The target is a tail fiber assembly protein from Snodgrassella, possibly just one domain of it: QQLDNERQAKINTLLSVATDKIAAYQDMIDFADTEVESTEAEKGLLAWRKYRAALLKYQKGLISELPCTPEE

The starting binder is a nanobody, numbered sequentially along its chain: QVQLQESGGGLVQAGGSLRLSCAASGRSLSDLDIGWFRQAPGKEREFVTAIRRKNGITNYADSVKGRFTISRDNAKNTAYLQMNSLKPEDTAVYYCAGSDYSLIRYEEFLDYWGQGTQVTVSS

Backbone model:
Amino acid sequence: QQLDNERQAKINTLLSVATDKIAAYQDMIDFADTEVESTEAEKGLLAWRKYRAALLKYQKGLISELPCTPEE
Amino acid sequence: QVQLQESGGGLVQAGGSLRLSCAASGRSLSDLDIGWFRQAPGKEREFVTAIRRKNGITNYADSVKGRFTISRDNAKNTAYLQMNSLKPEDTAVYYCAGSDYSLIRYEEFLDYWGQGTQVTVSS
């Protein structure tokens, strides 16, 4: 149905954002100049990987609530 | 199949030094973030230090900063943990760990673990 298509499109948009954030945090780790930069970027990487995994579970119906987007 | 094997543990007096080794097989060490964790009796395993595969940046837990140094020798496919100024509270089983995914500080996301080596620091 149209409503189901809109729901899937929203989830796919959120997955795309999460994928972009994960890539960005990986780049920040790879190109970090200091321990602090590396550690802070790793925190971001953890948060967005957990979020993307939760989005996939939500999409599959394994959890019933939309996960909260990580704070930046 | 990736395997990590620690060595170099033992008994040492407070103020002494030990060097732990982590020999990798099945994979080049240069392709992994490498870390050391430790677990004291009755406590949860905790992060000690790590070295990044791409830029070589090192991270240290505050409790060991200035006393411990992580390094690696890619020709020998071995990572090292130099432990100086050892204290009784450093007594623990030390584990080498490796990650494909740059989540080296978070043990639940680590792909490869060694068997551990005992370090005992007497006062």

Every structure and binding change here is a computer prediction rather than an observation.

Problem: Which word fits the predicted binding after N59→L in the binder's CDR2: stronger or weaker?

Solution: Stronger, so this design becomes the baseline. Both side chains rest against the target's E35, but leucine may suit the hydrocarbon stem of that glutamate better than polar asparagine does. Nearby, the binder's R53 gains a salt bridge to target D30, while its K65 loses one to E35.

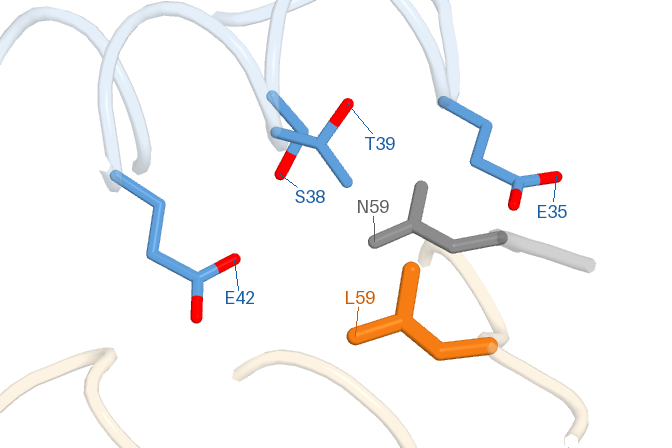
N59→L beside target E35, S38, T39 and E42, with the old side chain gray, the new one orange and target residues blue. Each close-up shows one of several predicted models, with close polar atoms joined by dashes; the description keeps to bonds found in a majority of the models.

Problem: With R53→K and L59→Y in CDR2, is the binder expected to keep, gain or lose binding?

Solution: It is likely to lose a great deal. Baseline R53 touches the target's Q26 and pairs with D30, and L59 lies against E35. The new design has no reliable placement on the target, so contacts cannot show which mutation is responsible.

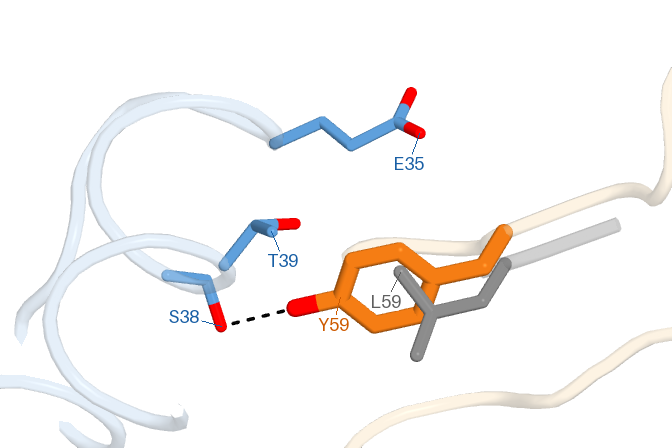
L59→Y near target E35, S38 and T39.

Problem: Is it true that S102→G and L103→D in CDR3 would leave predicted binding unaffected?

Solution: Yes, essentially, and the baseline stays. Glycine keeps a backbone hydrogen bond to target Q26 but gives up serine's other bond to it and the contact with I29. Aspartate still touches the target's L45, L46 and R49, and adds a salt bridge to R49. Gains and losses may cancel.

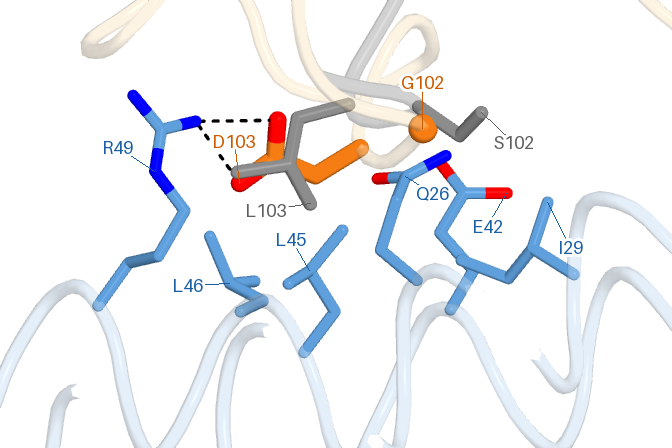
S102→G and L103→D among target Q26, I29, E42, L45, L46 and R49.

Problem: Would L59→Q hurt how this binder sticks to the target in the model?

Solution: Yes, it is predicted to hurt, so L59 stays. Glutamine still meets target E35 and even adds a hydrogen bond to T39, but the binder's R53 loses its hold on Q26 and D30. Leucine has now beaten both amides, suggesting that nonpolar contact is worth more here than a hydrogen bond.

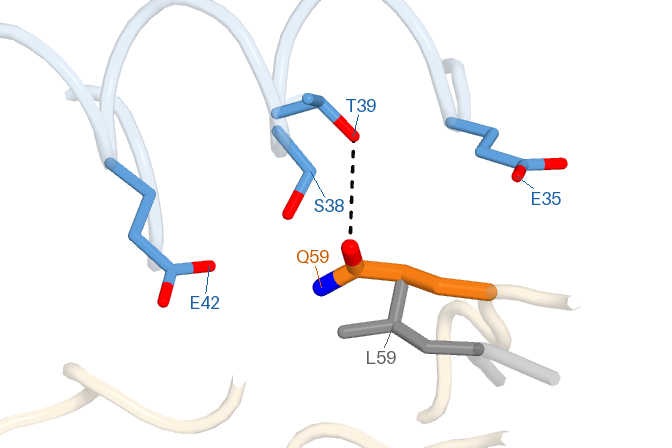
L59→Q with target E35, S38, T39 and E42.

Problem: Do R52→P in CDR2 and S102→N in CDR3 give better predicted affinity than the baseline has?

Solution: No, far poorer, and no dependable complex emerges. In the baseline, R52 lies on target I29, hydrogen-bonds to S38 and forms a salt bridge with E42, while S102 bonds to Q26. Proline can supply neither of arginine's polar interactions and restricts the backbone, making it a plausible but unproven culprit.

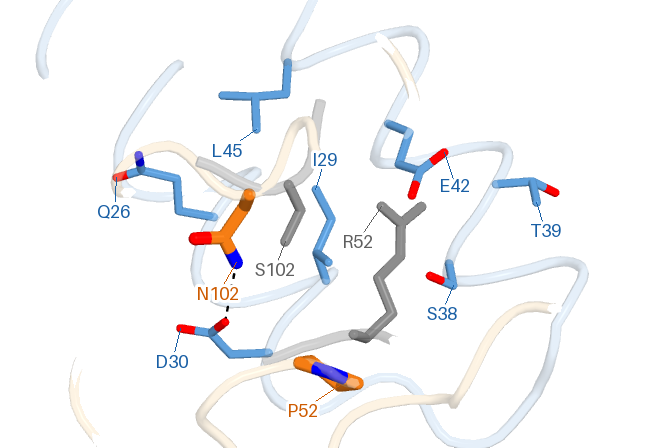
R52→P and S102→N near target Q26, I29, D30, S38 and E42.

Problem: Is modelled binding stronger or weaker with the binder's R52→H alone?

Solution: Weaker, and arginine stays. Histidine preserves the contact with target I29 and the bond to S38, but the salt bridge with E42 becomes an ordinary hydrogen bond. This acidic spot seems to prefer a long, positively charged partner to a shorter, mostly neutral one.

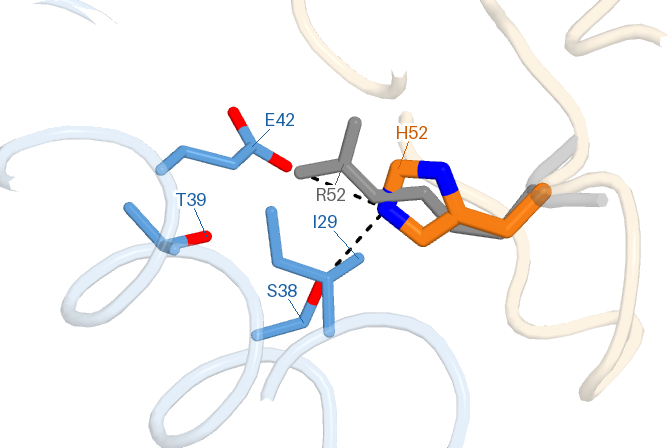
R52→H facing target I29, S38, T39 and E42.

Problem: Should we expect S102→L in CDR3 to keep, gain or lose binding?

Solution: It is likely to keep it, leaving the baseline unchanged. Serine's hydrogen bonds to target Q26 disappear, and leucine simply nestles against Q26 and I29. Those bonds appear replaceable, though shifts elsewhere, including a restored salt bridge from binder K65 to target E35, may compensate.

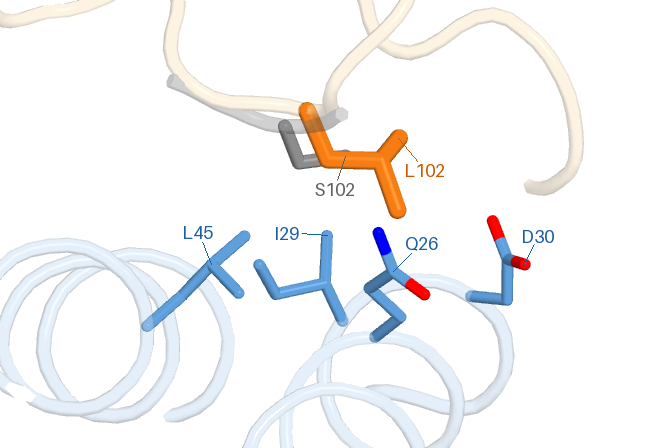
S102→L beside target Q26, I29, D30 and L45.

Problem: Would Y101→S and I104→V in CDR3 leave computed binding where it is?

Solution: No, it is predicted to rise, and both mutations enter the baseline. Tyrosine covers the target's I22, L45 and R49, whereas serine only grazes R49. Position 104, previously without a lasting contact, now makes a backbone hydrogen bond to target E42. The binder's K54 also takes over from R53 in pairing with D30. Smaller side chains may let the loop settle better, but neither mutation is tested alone.

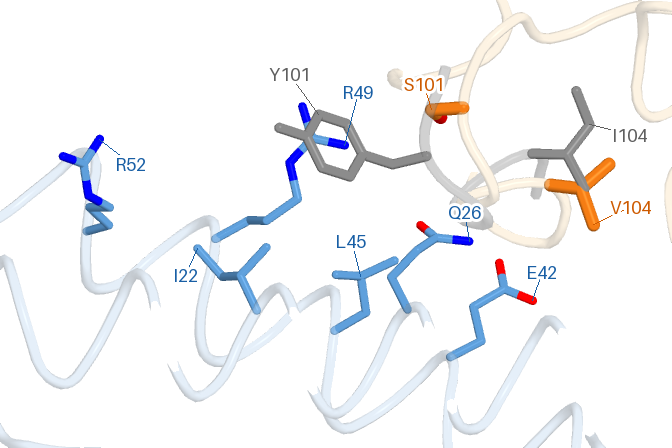
Y101→S and I104→V near target I22, Q26, E42, L45 and R49.

Problem: Would L59→N in CDR2, with S102→N and Y106→R in CDR3, hurt predicted binding?

Solution: Yes, severely, so none is kept. The model finds no convincing arrangement of the complex. In the baseline, these positions touch the target at E35, at Q26 and I29, and at E42 and L46, respectively. Restoring N59 undoes an earlier gain, but the blame cannot be divided.

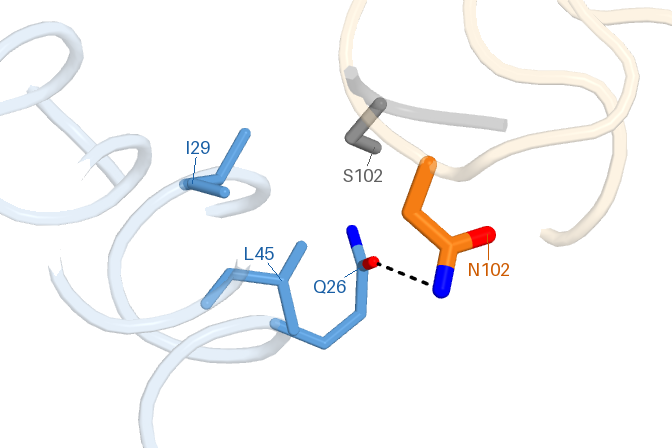
S102→N near target Q26, I29 and L45.

Problem: Do S101→F and R105→Y in CDR3 improve on the baseline's predicted affinity?

Solution: No, it comes out poorer, and both are dropped. Phenylalanine recovers the contacts with target I22, L45 and R49 that tyrosine once made there. Y105 keeps arginine's contact with T39 and its backbone bond to E42, but no longer lies against that glutamate. Either mutation could be the cost; filling more space at 101 is evidently no guarantee of a gain.

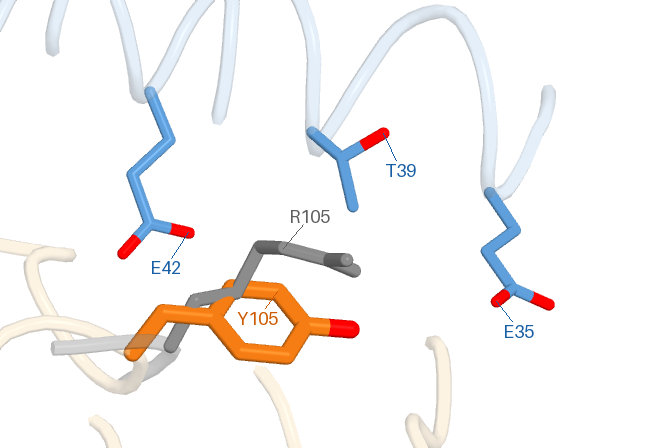
R105→Y with target E35, T39 and E42.

Problem: Stronger or weaker: which describes predicted binding after S99→G and F109→Y in CDR3?

Solution: Stronger, and both are carried forward. Position 99 makes no persistent target contact either way, and tyrosine sits on target L46 as phenylalanine does. Elsewhere in the loop, S101 gains a backbone hydrogen bond to target R49, and L103 shifts its contact from R49 to E42. The benefit may therefore come indirectly, through loop shape.

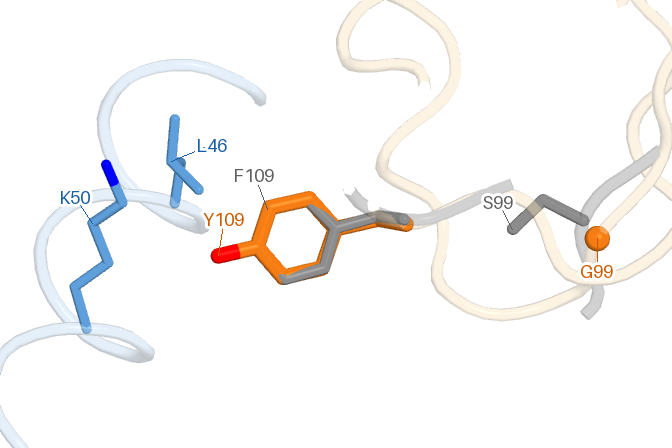
S99→G and F109→Y, with target L46 and K50.

Problem: Is S28→T in CDR1 expected to keep, gain or lose binding?

Solution: It is likely to keep it, and the baseline stands. Neither residue stays in touch with the target, so the extra methyl group probably has little to act on.

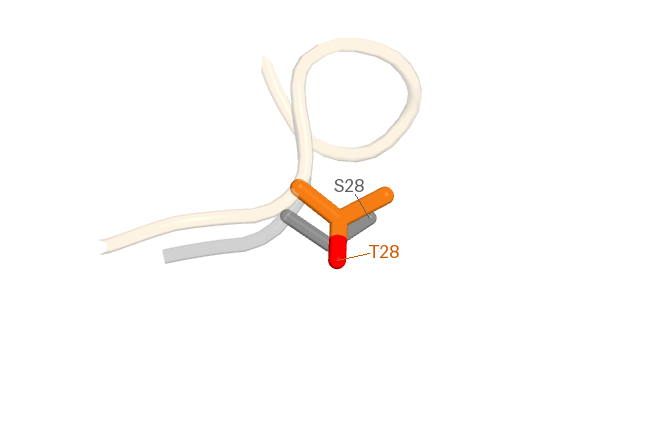
S28→T, with no target residue close enough to draw.

Problem: Is it true that R105→K and Y106→L in CDR3 make no difference to modelled binding?

Solution: No, it is predicted to drop, so neither is adopted. Lysine retains the backbone bond to target E42 but loses arginine's close fit against T39 and E42. Leucine only brushes L46, where tyrosine covers both E42 and L46. Together, the smaller side chains seem to leave this helix less well covered.

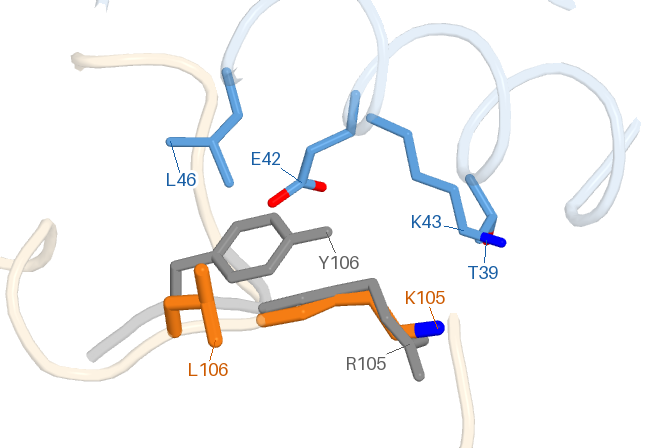
R105→K and Y106→L near target T39, E42, K43 and L46.

Problem: Would L32→Y in CDR1, with R105→W and L110→Y in CDR3, hurt predicted binding?

Solution: No, they should help, and all three join the baseline. Tryptophan keeps arginine's contacts with target T39 and E42, including the backbone bond, and adds a hydrogen bond to T39. Its broad ring and hydrogen-bond donor make it a plausible source of the gain. Binder positions 32 and 110 never settle against the target, but could contribute indirectly.

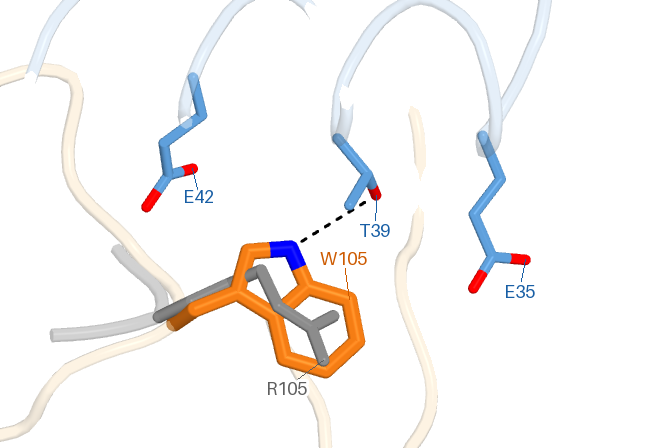
R105→W beside target E35, T39 and E42.

Problem: Do R52→K in CDR2 and L103→V in CDR3 give better computed affinity than the baseline?

Solution: No, much poorer, and both are discarded. Lysine only skims the target's I29, S38 and E42, losing the hydrogen bonds and salt bridge. Valine keeps E42 and L46 but misses L45. Although the two effects cannot be separated, charge alone seems unable to reproduce the contacts of arginine's forked tip.

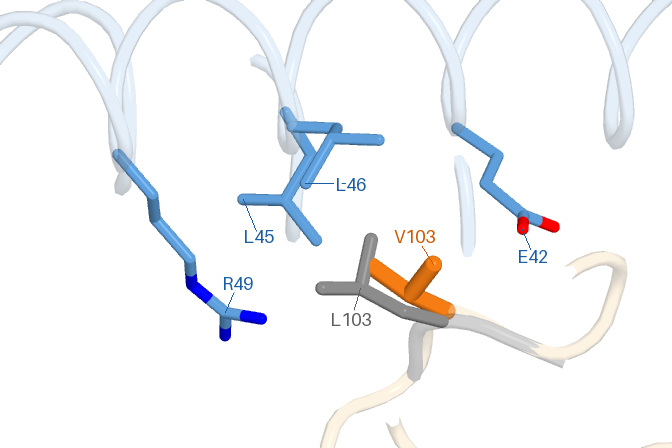
L103→V among target E42, L45, L46 and R49.

Problem: Does Y109→V in CDR3 make predicted binding stronger or weaker?

Solution: Far weaker, so tyrosine stays. Its ring rests on target L46, while valine makes no sustained contact. Phenylalanine also reaches L46, which suggests that this position needs the size of an aromatic ring.

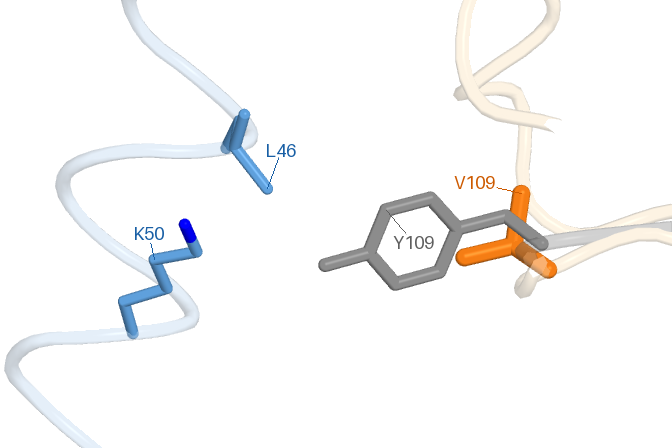
Y109→V near target L46 and K50.

The best design overall carries L32→Y, N59→L, S99→G, Y101→S, I104→V, R105→W, F109→Y and L110→Y. It has a confidently modelled interface and is predicted to bind far better than the starting nanobody: QVQLQESGGGLVQAGGSLRLSCAASGRSLSDYDIGWFRQAPGKEREFVTAIRRKNGITLYADSVKGRFTISRDNAKNTAYLQMNSLKPEDTAVYYCAGGDSSLVWYEEYYDYWGQGTQVTVSS

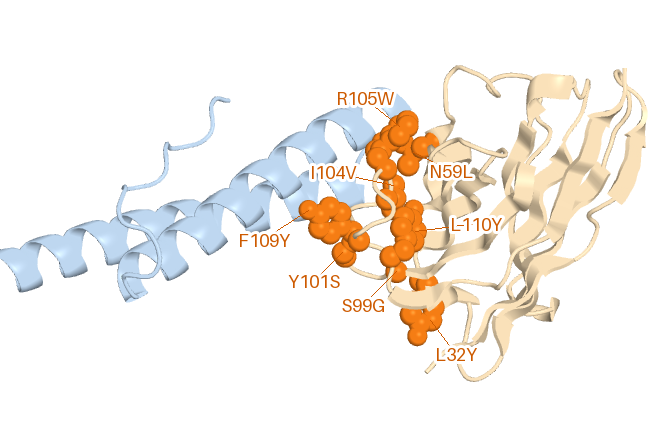
The final complex, with the target pale blue, the binder pale orange and side chains that differ from the start as orange spheres.

The predictions favor a binder that grips this target with CDR2 and CDR3. In CDR2, they favor arginine at 52 to engage target I29, S38 and E42, and leucine at 59 against E35. The binder's K54, N55 and I57 hold the target stretch from I29 to S38, while framework Y60 and K65 bond to E35.

In CDR3, the favored pattern is backbone hydrogen bonds from 104 and 105 to target E42, with L103, Y106 and an aromatic ring at 109 gathered around L46. Tryptophan at 105 and small residues at 99, 101 and 104 belong to the best design, though each arrives alongside other mutations. Position 102 tolerates serine or leucine.

The clearest things to avoid, on these predictions, are replacing R52, putting an amide at 59 and shrinking 109 to valine. Shortening the side chains at 105 and 106 together also fares poorly, and an added hydrogen bond or contact does not by itself promise better predicted binding.